# Fitting an antibody to a molybdopterin oxidoreductase

The antibody Fv in this tutorial covers a largely hydrophobic patch on a molybdopterin oxidoreductase from Paracholeplasma. The patch lies where the end of a helix meets a long loop, which also offers a glutamate and exposed backbone for hydrogen bonding. All structures and binding effects described here come from computation, not from measurement.

Target sequence: MTKTMTCIRCPIGCQLMIHDNEITGNRCKRGYEYARQELSCPKRLVTTTTKTTSKLTPRLPVKTDDMIEKKYVFEVIDASRKIIVSPPINVGDVLIENLFGTGVNLISTKKIER

Starting antibody: VH: EVQLVESGGGLVQPGGSLRLSCAASGFKTLYRTIHWVRQAPGKGLEWVGWISLFFGLTDYADSVKGRFTISADTSKNTAYLQMNSLRAEDTAVYYCARGLNGLDYWGQGTLVTVSS VL: DIQMTQSPSSLSASVGDRVTITCRASQDVSYKLAWYQQKPGKAPKLLIYSADNLQSGVPSRFSGSGSGTDFTLTISSLQPEDFATYYCQQYGSRHYTFGQGTKVEIK

Modelled complex:
């Protein structure tokens, strides 16, 4: 399978092509290293929102409490859209435990009293 | 107030089956991980398994995998431990507990005795 | 599975003593380590989570430290109600494991 991406390590912004673990299109070693890192097991912090029952604050900002594998980023967002939370909510409150069995939680980043 | 209440323990013959219940109140089991932990008489704690109902995921200790099944019913806010092919070494007090970063709430336990 | 080894298996101490219990993991569990107290006939009670965070309602004489593979629970001044068995537990992998326990006897 062939993947393409834009290198972010220099101002040229080379278009990189990855085919069967072979990297092409890089103009510098930094582009090669960037593509190799993305081929490994990349992880991300995910921030998104979830619904609340609060008329004053209908959307709650939330995040993962640790890095999660990149393959789960869209699934975390989808999970956040499936729940509705009710005040009171404190910063750091766990909303969904153990996202996809990873041991990573979805937590609140905002206090909502009502 | 968070509460967990186990039920369904009792005396069962080797090779038999038993289903334990863990009734939860004060939180929705859908969004939490529920664990089963057991303790044989005079022995230490042994983790049995967990369920994360929102994601449809379970995991089990090797000692019970293939014999025990954890399930839950969101409408009753209750988790279950189905124990099949019971052995004498399965004799223990069975606790249900909640938490991921430490088990912060525990039930009082229910005794299962596997004996002829 | 990650094996958890506690030391000592039991100890006797007087009221007011400083008590130290150690726990060693067979693999790196980062800070994902909890300590529990269990009194006879009762369910375990969470004392410490994330290696050094005191659970709400637990007296400040309890403290935890360590990371990776080596962890310590300390009771700075032993009280009569601290007579119990103590367990460490890792949650750094999907399969949780407990230490074998440390019985603290007051004498």
């Amino acid at each position: 399978m062939t993947k393409t991406m834009t290198c972010i390590r220099c101002p040229i912004g080379c278009q990189l092509m990855i085919h069967d673990n072979e990297i092409t299109g890089n103009r510098c070693k930094r582009g090669y290293e960037y593509a190799r890192q993305e081929l490994s097991c990349p992880k991300r912090l995910v921030t998104t929102t979830t619904k609340t029952t609060s008329k004053l604050t209908p959307r709650l900002p939330v995040k993962t409490d640790d890095m999660i594998e990149k393959k789960y980023v869209f699934e975390v967002i989808d999970a956040s859209r499936k729940i509705i939370v009710s005040p009171p909510i404190n910063v750091g409150d766990v909303l969904i435990e153990n996202l996809f069995g990873t041991g990573v939680n979805l937590i609140s980043t905002k206090k909502i009293e009502r | 107030e968070v509460q967990l209440v186990e039920s369904g323990g009792g005396l069962v013959q080797p090779g038999g089956s038993l289903r334990l219940s863990c009734a939860a109140s004060g939180f929705k089991t859908l969004y939490r991980t529920i664990h089963w932990v057991r303790q044989a008489p005079g022995k230490g704690l042994e983790w049995v398994g967990w369920i994360s109902l929102f994601f449809g995921l379970t995991d089990y200790a090797d000692s019970v995998k293939g014999r025990f099944t954890i399930s839950a019913d969101t409408s009753k806010n209750t988790a279950y431990l189905q124990m099949n092919s019971l052995r004498a070494e399965d004799t223990a007090v069975y606790y249900c507990a909640r938490g991921l970063n430490g088990l912060d709430y525990w039930g009082q336990g229910t005794l299962v005795t596997v004996s002829s | 599975d990650i094996q958890m080894t506690q030391s000592p298996s039991s100890l006797s101490a007087s009221v007011g003593d400083r008590v130290t219990i150690t726990c060693r993991a067979s693999q790196d569990v980062s800070y994902k380590l909890a300590w529990y107290q269990q009194k006879p006939g009762k369910a375990p009670k969470l004392l410490i989570y994330s290696a050094d965070n005191l659970q709400s309602g637990v007296p400040s004489r309890f403290s935890g430290s360590g990371s990776g593979t080596d962890f310590t629970l300390t009771i700075s001044s032993l009280q009569p109600e601290d007579f119990a068995t103590y367990y460490c537990q890792q949650y750094g992998s999907r399969h949780y494991t407990f230490g074998q326990g440390t019985k603290v006897e007051i004498k």

Numbering runs sequentially along each chain and follows no antibody scheme. At the start, heavy-chain Phe54, Phe55 and Leu57 in CDR-H2 together cover target Ala79, Ile83, Ile96, Leu99 and Phe100, while heavy-chain Tyr31, Arg32 and Thr33 in CDR-H1 gather around target Glu97. Each round is compared with the parent sequence, meaning the best design so far.

## Round 1

What happens when heavy-chain Arg32Trp puts an aromatic ring in CDR-H1?

Result: The replacement is disfavored by the calculation. Arginine hydrogen-bonds to the backbone of target Val94 and lies against Glu97, where its positive charge probably helps. The tryptophan variant cannot be placed reliably on the target.

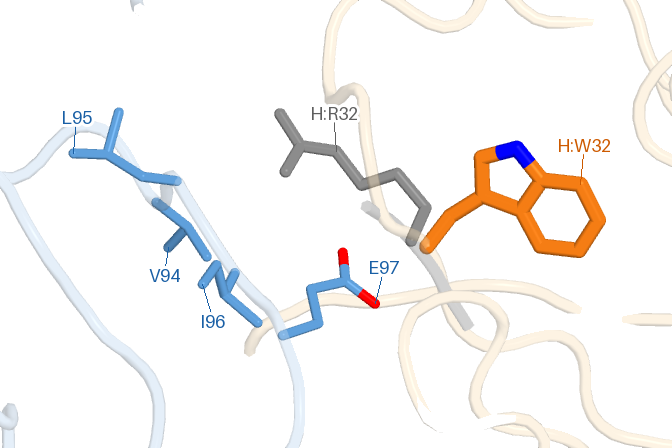
Heavy-chain Arg32Trp near target Val94 and Glu97, with the old side chain gray, the new one orange and target residues blue. Dashes in these pictures mark polar contacts in a single prediction; only those that persist from model to model count as bonds in the text.

## Round 2

How does heavy-chain Tyr31Glu + Phe55Val fare?

Result: It is predicted to bind worse. In the parent sequence, Tyr31 rests on target Ile83, and Phe55 on target Ala79, Ile96, Leu99 and Phe100. An acid and a small valine plausibly cover this surface poorly, but the new arrangement is uncertain and their effects cannot be separated.

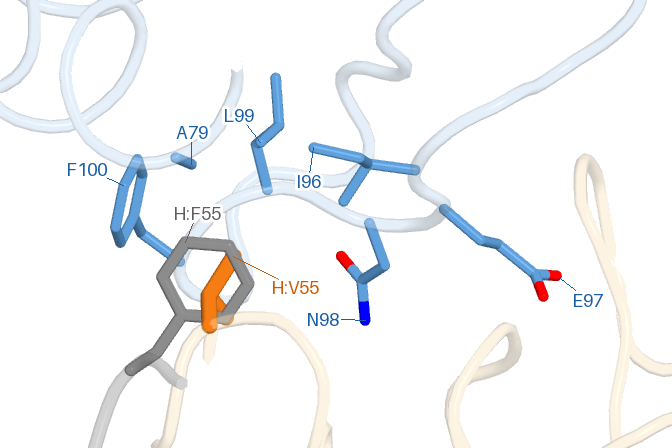
Heavy-chain Phe55Val beside target Ala79, Ile96, Leu99 and Phe100.

## Round 3

What about heavy-chain Phe55Arg + light-chain Arg94Ser?

Result: The pair is inferior by the score, with no dependable model of the complex. One replacement brings charge to a hydrophobic site, and the other removes a CDR-L3 arginine that hydrogen-bonds to the backbone of target Gly101. Either could be responsible.

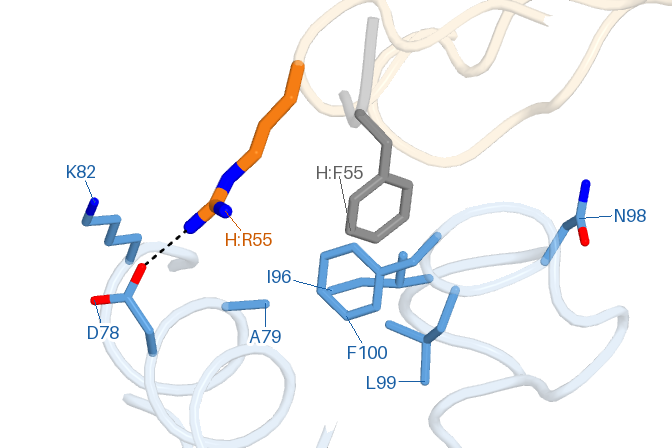
Heavy-chain Phe55Arg with target Ala79, Ile96, Leu99 and Phe100.

## Round 4

Does a small polar side chain suit CDR-H1, as in heavy-chain Arg32Asn?

Result: The calculation disfavors it and leaves its contacts unresolved. Since both tryptophan and asparagine fall short, arginine's combination of reach and charge seems to matter beside target Val94 and Glu97.

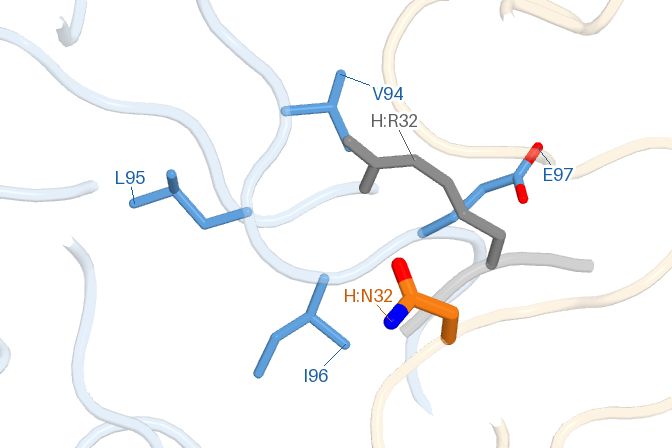
Heavy-chain Arg32Asn alongside target Val94 through Glu97.

## Round 5

What does heavy-chain Ser52Lys do in CDR-H2?

Result: Predicted binding is worse. Serine only grazes target Glu97 and Asn98. Lysine could in principle pair with the glutamate, but no trustworthy placement emerges, perhaps because a long side chain lacks room here.

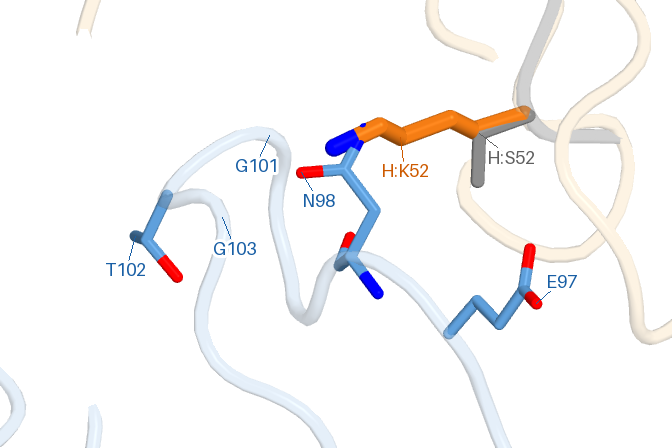
Heavy-chain Ser52Lys overlaid on the parent's pose, near target Glu97, Asn98 and Gly101.

## Round 6

How does CDR-H3 respond to heavy-chain Gly99Arg?

Result: This variant is inferior by the score. Glycine makes only glancing contact with target Glu97, and where the arginine would sit is unclear. Its bulk may crowd the interface or disturb a loop shape that glycine permits.

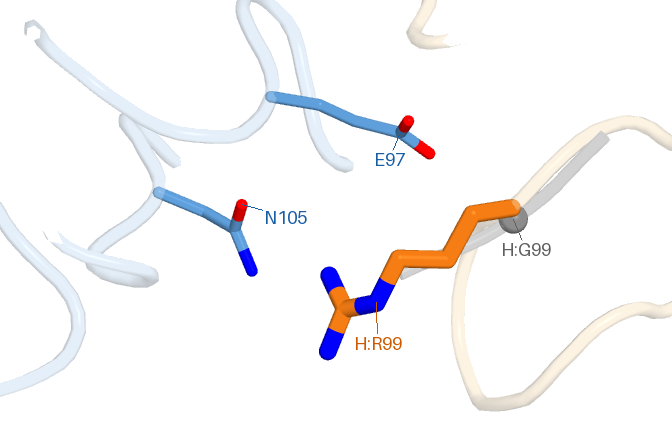
Heavy-chain Gly99Arg overlaid on the parent's pose, with target Glu97 and Asn105.

## Round 7

What follows from heavy-chain Asn101Arg, further along CDR-H3?

Result: It is predicted to bind better and becomes the parent sequence. Asparagine merely brushes target Asp65 and Asn105, whereas arginine forms a salt bridge with Asp65. Heavy-chain Leu100 also gains contact with target Glu97. The likely benefit is a positive charge that can reach an acid at the edge of the site.

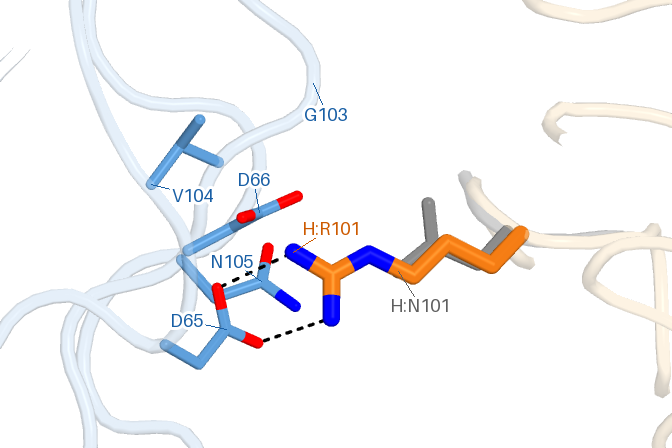
Heavy-chain Asn101Arg near target Asp65, Asp66 and Asn105, with the old binder overlaid on the new pose.

## Round 8

With arginine now at position 101, what is the effect of heavy-chain Tyr31Lys?

Result: The replacement is disfavored by the calculation. Lysine keeps the backbone-to-backbone hydrogen bond with target Glu97 but loses tyrosine's contact with Ile83. This suggests that the ring contributes useful nonpolar packing.

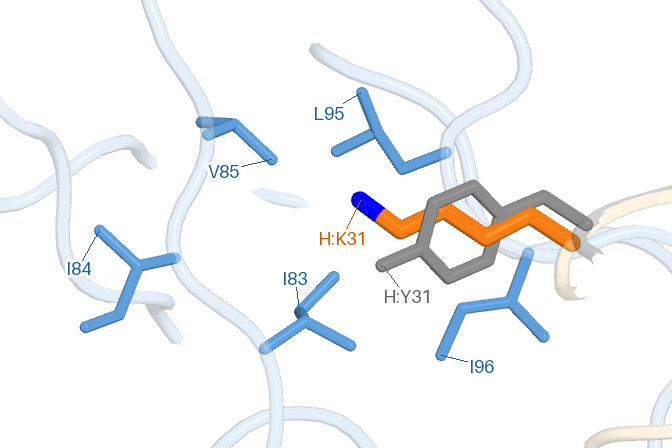
Heavy-chain Tyr31Lys beside target Ile83 and Ile96.

## Round 9

Can one hydrophobic residue stand in for another, as in heavy-chain Phe55Leu?

Result: The variant is predicted to bind far worse. In the current parent sequence, Phe55 nestles against target Ile96, Asn98, Leu99 and Phe100, while with leucine no convincing complex appears. Hydrophobicity alone seems insufficient, and the ring's size and flat shape probably matter.

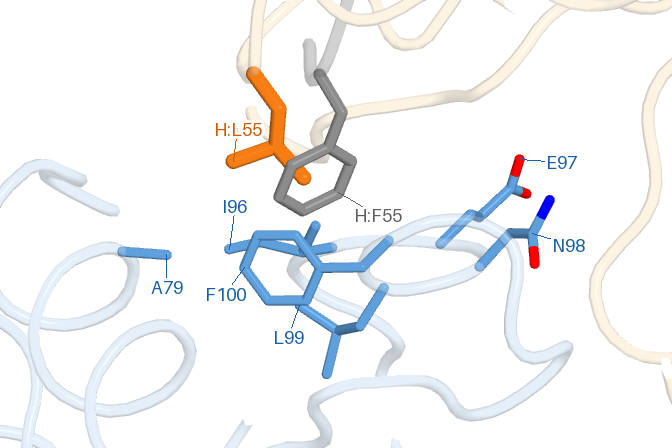
Heavy-chain Phe55Leu among target Ile96, Asn98, Leu99 and Phe100.

## Round 10

What comes of heavy-chain Leu100Pro + light-chain Asp52Trp, in CDR-H3 and CDR-L2?

Result: The pair is superior by the score, and both replacements enter the parent sequence. Leucine lies against target Glu97, Asn98 and Gly103, whereas proline meets Val94 and Glu97. Light-chain Lys32 gains a salt bridge with target Asp66, while heavy-chain Arg101 loses its bridge with target Asp65.

Proline may stiffen the loop in a useful shape. Light-chain position 52 makes no consistent target contact before or after, but it could act indirectly, so neither replacement can take the credit alone.

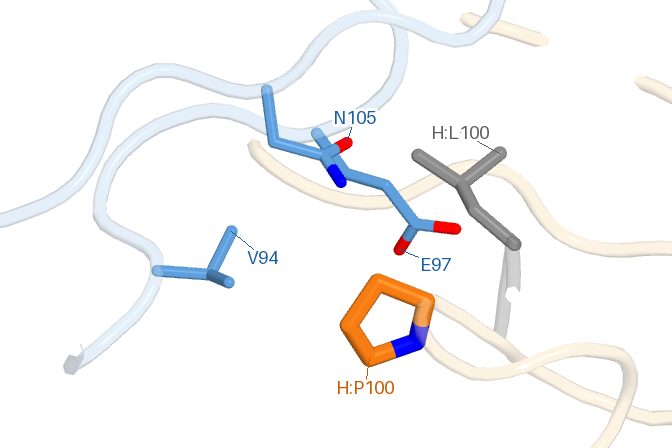
Heavy-chain Leu100Pro near target Val94, Glu97 and Asn105, with the old binder overlaid on the new pose.

## Round 11

Does removing a CDR-L3 hydroxyl through light-chain Ser93Ala matter?

Result: Predicted binding is about the same, and the parent sequence keeps serine. Neither residue steadily engages the target, which fits the neutral outcome.

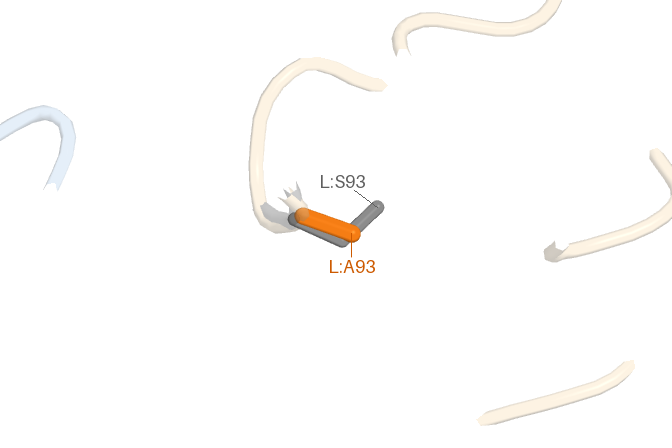
Light-chain Ser93Ala, with no target residue near enough to draw.

## Round 12

How does heavy-chain Leu53Pro, in CDR-H2, compare?

Result: The calculation favors it, and it is carried forward. Neither leucine nor proline holds a contact with the target, so direct interactions do not explain the gain. Heavy-chain Tyr31 does pick up contact with target Ile96, hinting that proline's restricted backbone helps position the neighboring loops.

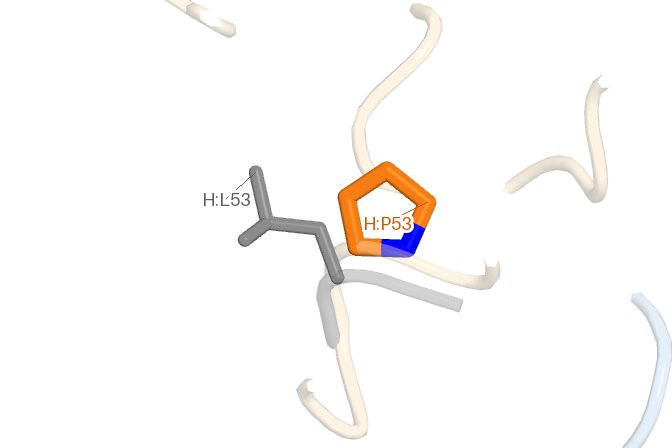
Heavy-chain Leu53Pro, with no target residue close enough to appear.

## Round 13

What does heavy-chain Tyr31Lys + Phe55Leu do in this updated parent sequence?

Result: It is far inferior by the score, and its position on the target is uncertain. The pair removes the tyrosine ring from target Ile83 and Ile96, and the phenylalanine ring from target Ile96, Asn98, Leu99 and Phe100. The added prolines evidently do not compensate.

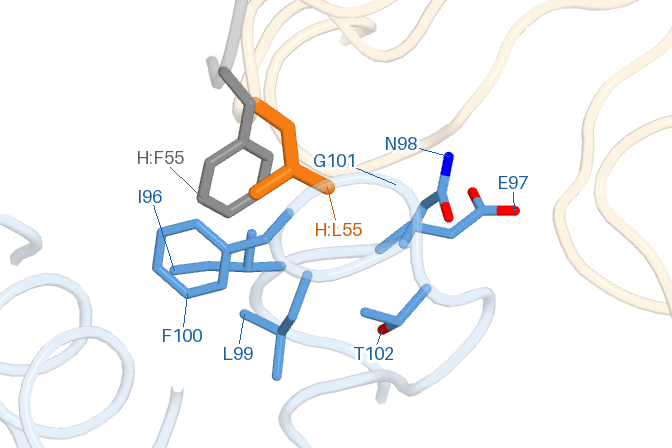
Heavy-chain Phe55Leu overlaid on the parent's pose, beside target Ile96 through Thr102.

## Round 14

And heavy-chain Tyr31Lys alone, in the same parent sequence?

Result: It is predicted to bind worse. This time lysine keeps both the contact with target Ile83 and the backbone bond to Glu97, but it misses Ile96. Heavy-chain Phe55 also loses contact with target Asn98. Taken with round 8, this suggests that a slender, charged chain covers the isoleucines less well than a ring.

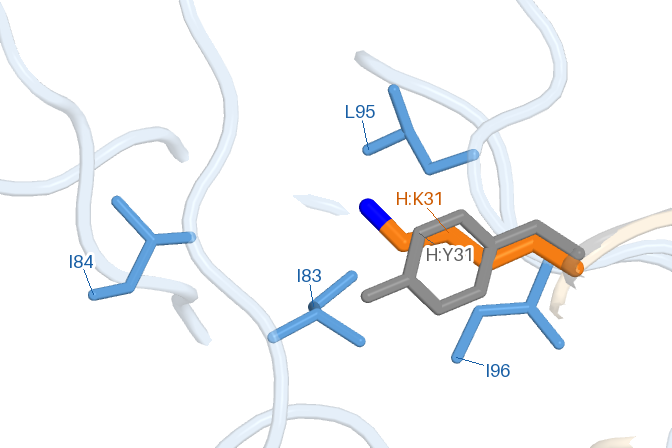
Heavy-chain Tyr31Lys with target Ile83, Ile84, Leu95 and Ile96.

## Round 15

What of the other half of that pair, heavy-chain Phe55Leu?

Result: The calculation strongly disfavors it. Without the ring against target Ile96, Asn98, Leu99 and Phe100, the antibody again has no reliable placement. This replacement alone is enough for a large loss, so it probably accounts for much of round 13.

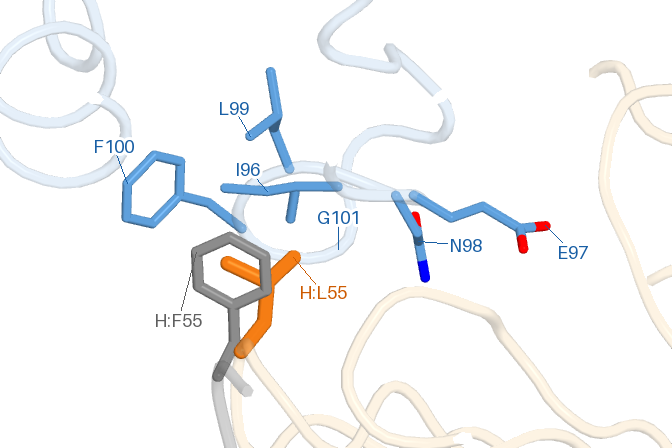
Heavy-chain Phe55Leu superimposed on the parent's pose, near target Ile96, Leu99 and Phe100.

## Round 16

How does light-chain Ser93Ala fare now that heavy-chain Pro53 is present?

Result: The two designs are about level by the score, so serine stays. Position 93 still has no persistent target contact. Heavy-chain Phe55 loses its contact with target Asn98 at no clear cost, suggesting that its hydrophobic partners matter more.

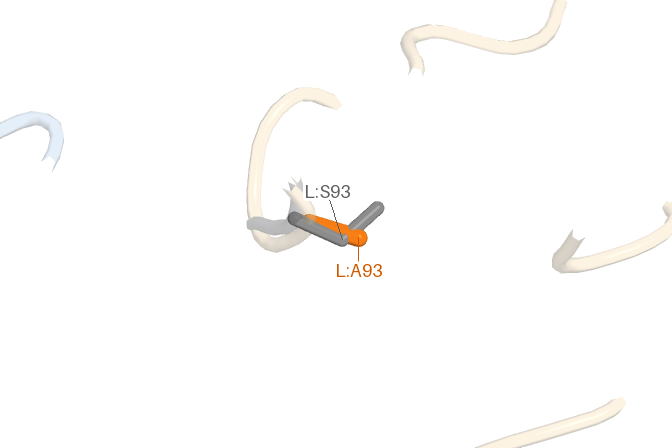
Light-chain Ser93Ala, with the old binder overlaid on the new pose and no target residue close enough to draw.

## The resulting design

The best design carries heavy-chain Leu53Pro + Leu100Pro + Asn101Arg and light-chain Asp52Trp. It is predicted to bind far better than the starting antibody, and its interface is modelled with confidence.

Final sequence: VH: EVQLVESGGGLVQPGGSLRLSCAASGFKTLYRTIHWVRQAPGKGLEWVGWISPFFGLTDYADSVKGRFTISADTSKNTAYLQMNSLRAEDTAVYYCARGPRGLDYWGQGTLVTVSS VL: DIQMTQSPSSLSASVGDRVTITCRASQDVSYKLAWYQQKPGKAPKLLIYSAWNLQSGVPSRFSGSGSGTDFTLTISSLQPEDFATYYCQQYGSRHYTFGQGTKVEIK

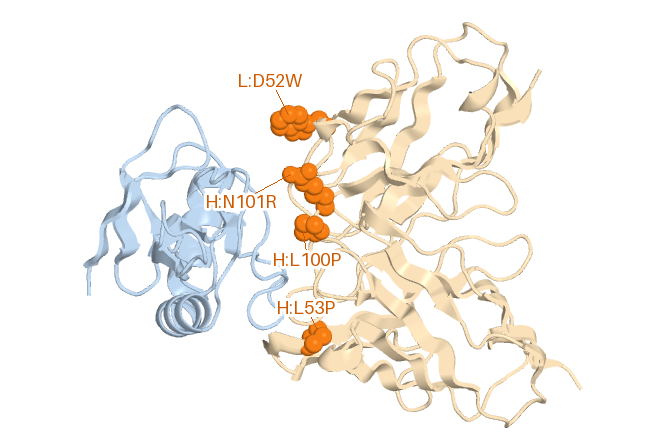
The whole final complex, with the target pale blue, the binder pale orange and side chains that differ from the start as orange spheres.

## What this target wants from a binder

The predictions favor aromatic cover for the hydrophobic patch. The clearest case is heavy-chain Phe55 against target Ile96, Leu99 and Phe100, followed by heavy-chain Tyr31 against target Ile83 and Ile96. Heavy-chain Phe54 and Leu57 extend this cover, though neither is varied.

Along the target loop, the models favor heavy-chain Arg32, which reaches target Val94 and Glu97. Heavy-chain Thr33 adds hydrogen bonds to target Glu97 and Asn98, and light-chain Arg94 bonds to the backbone of target Gly101. Long basic side chains appear to suit target Asp65 and Asp66, although the salt bridge in the final model comes from light-chain Lys32 rather than heavy-chain Arg101. Proline is favored at heavy-chain position 53, and at position 100 when accompanied by light-chain Trp52.

The predictions argue against giving up the rings at heavy-chain positions 31 and 55, exchanging heavy-chain Arg32 for the neutral residues tried, or putting long basic side chains in place of heavy-chain Ser52 and Gly99, even with a target glutamate nearby.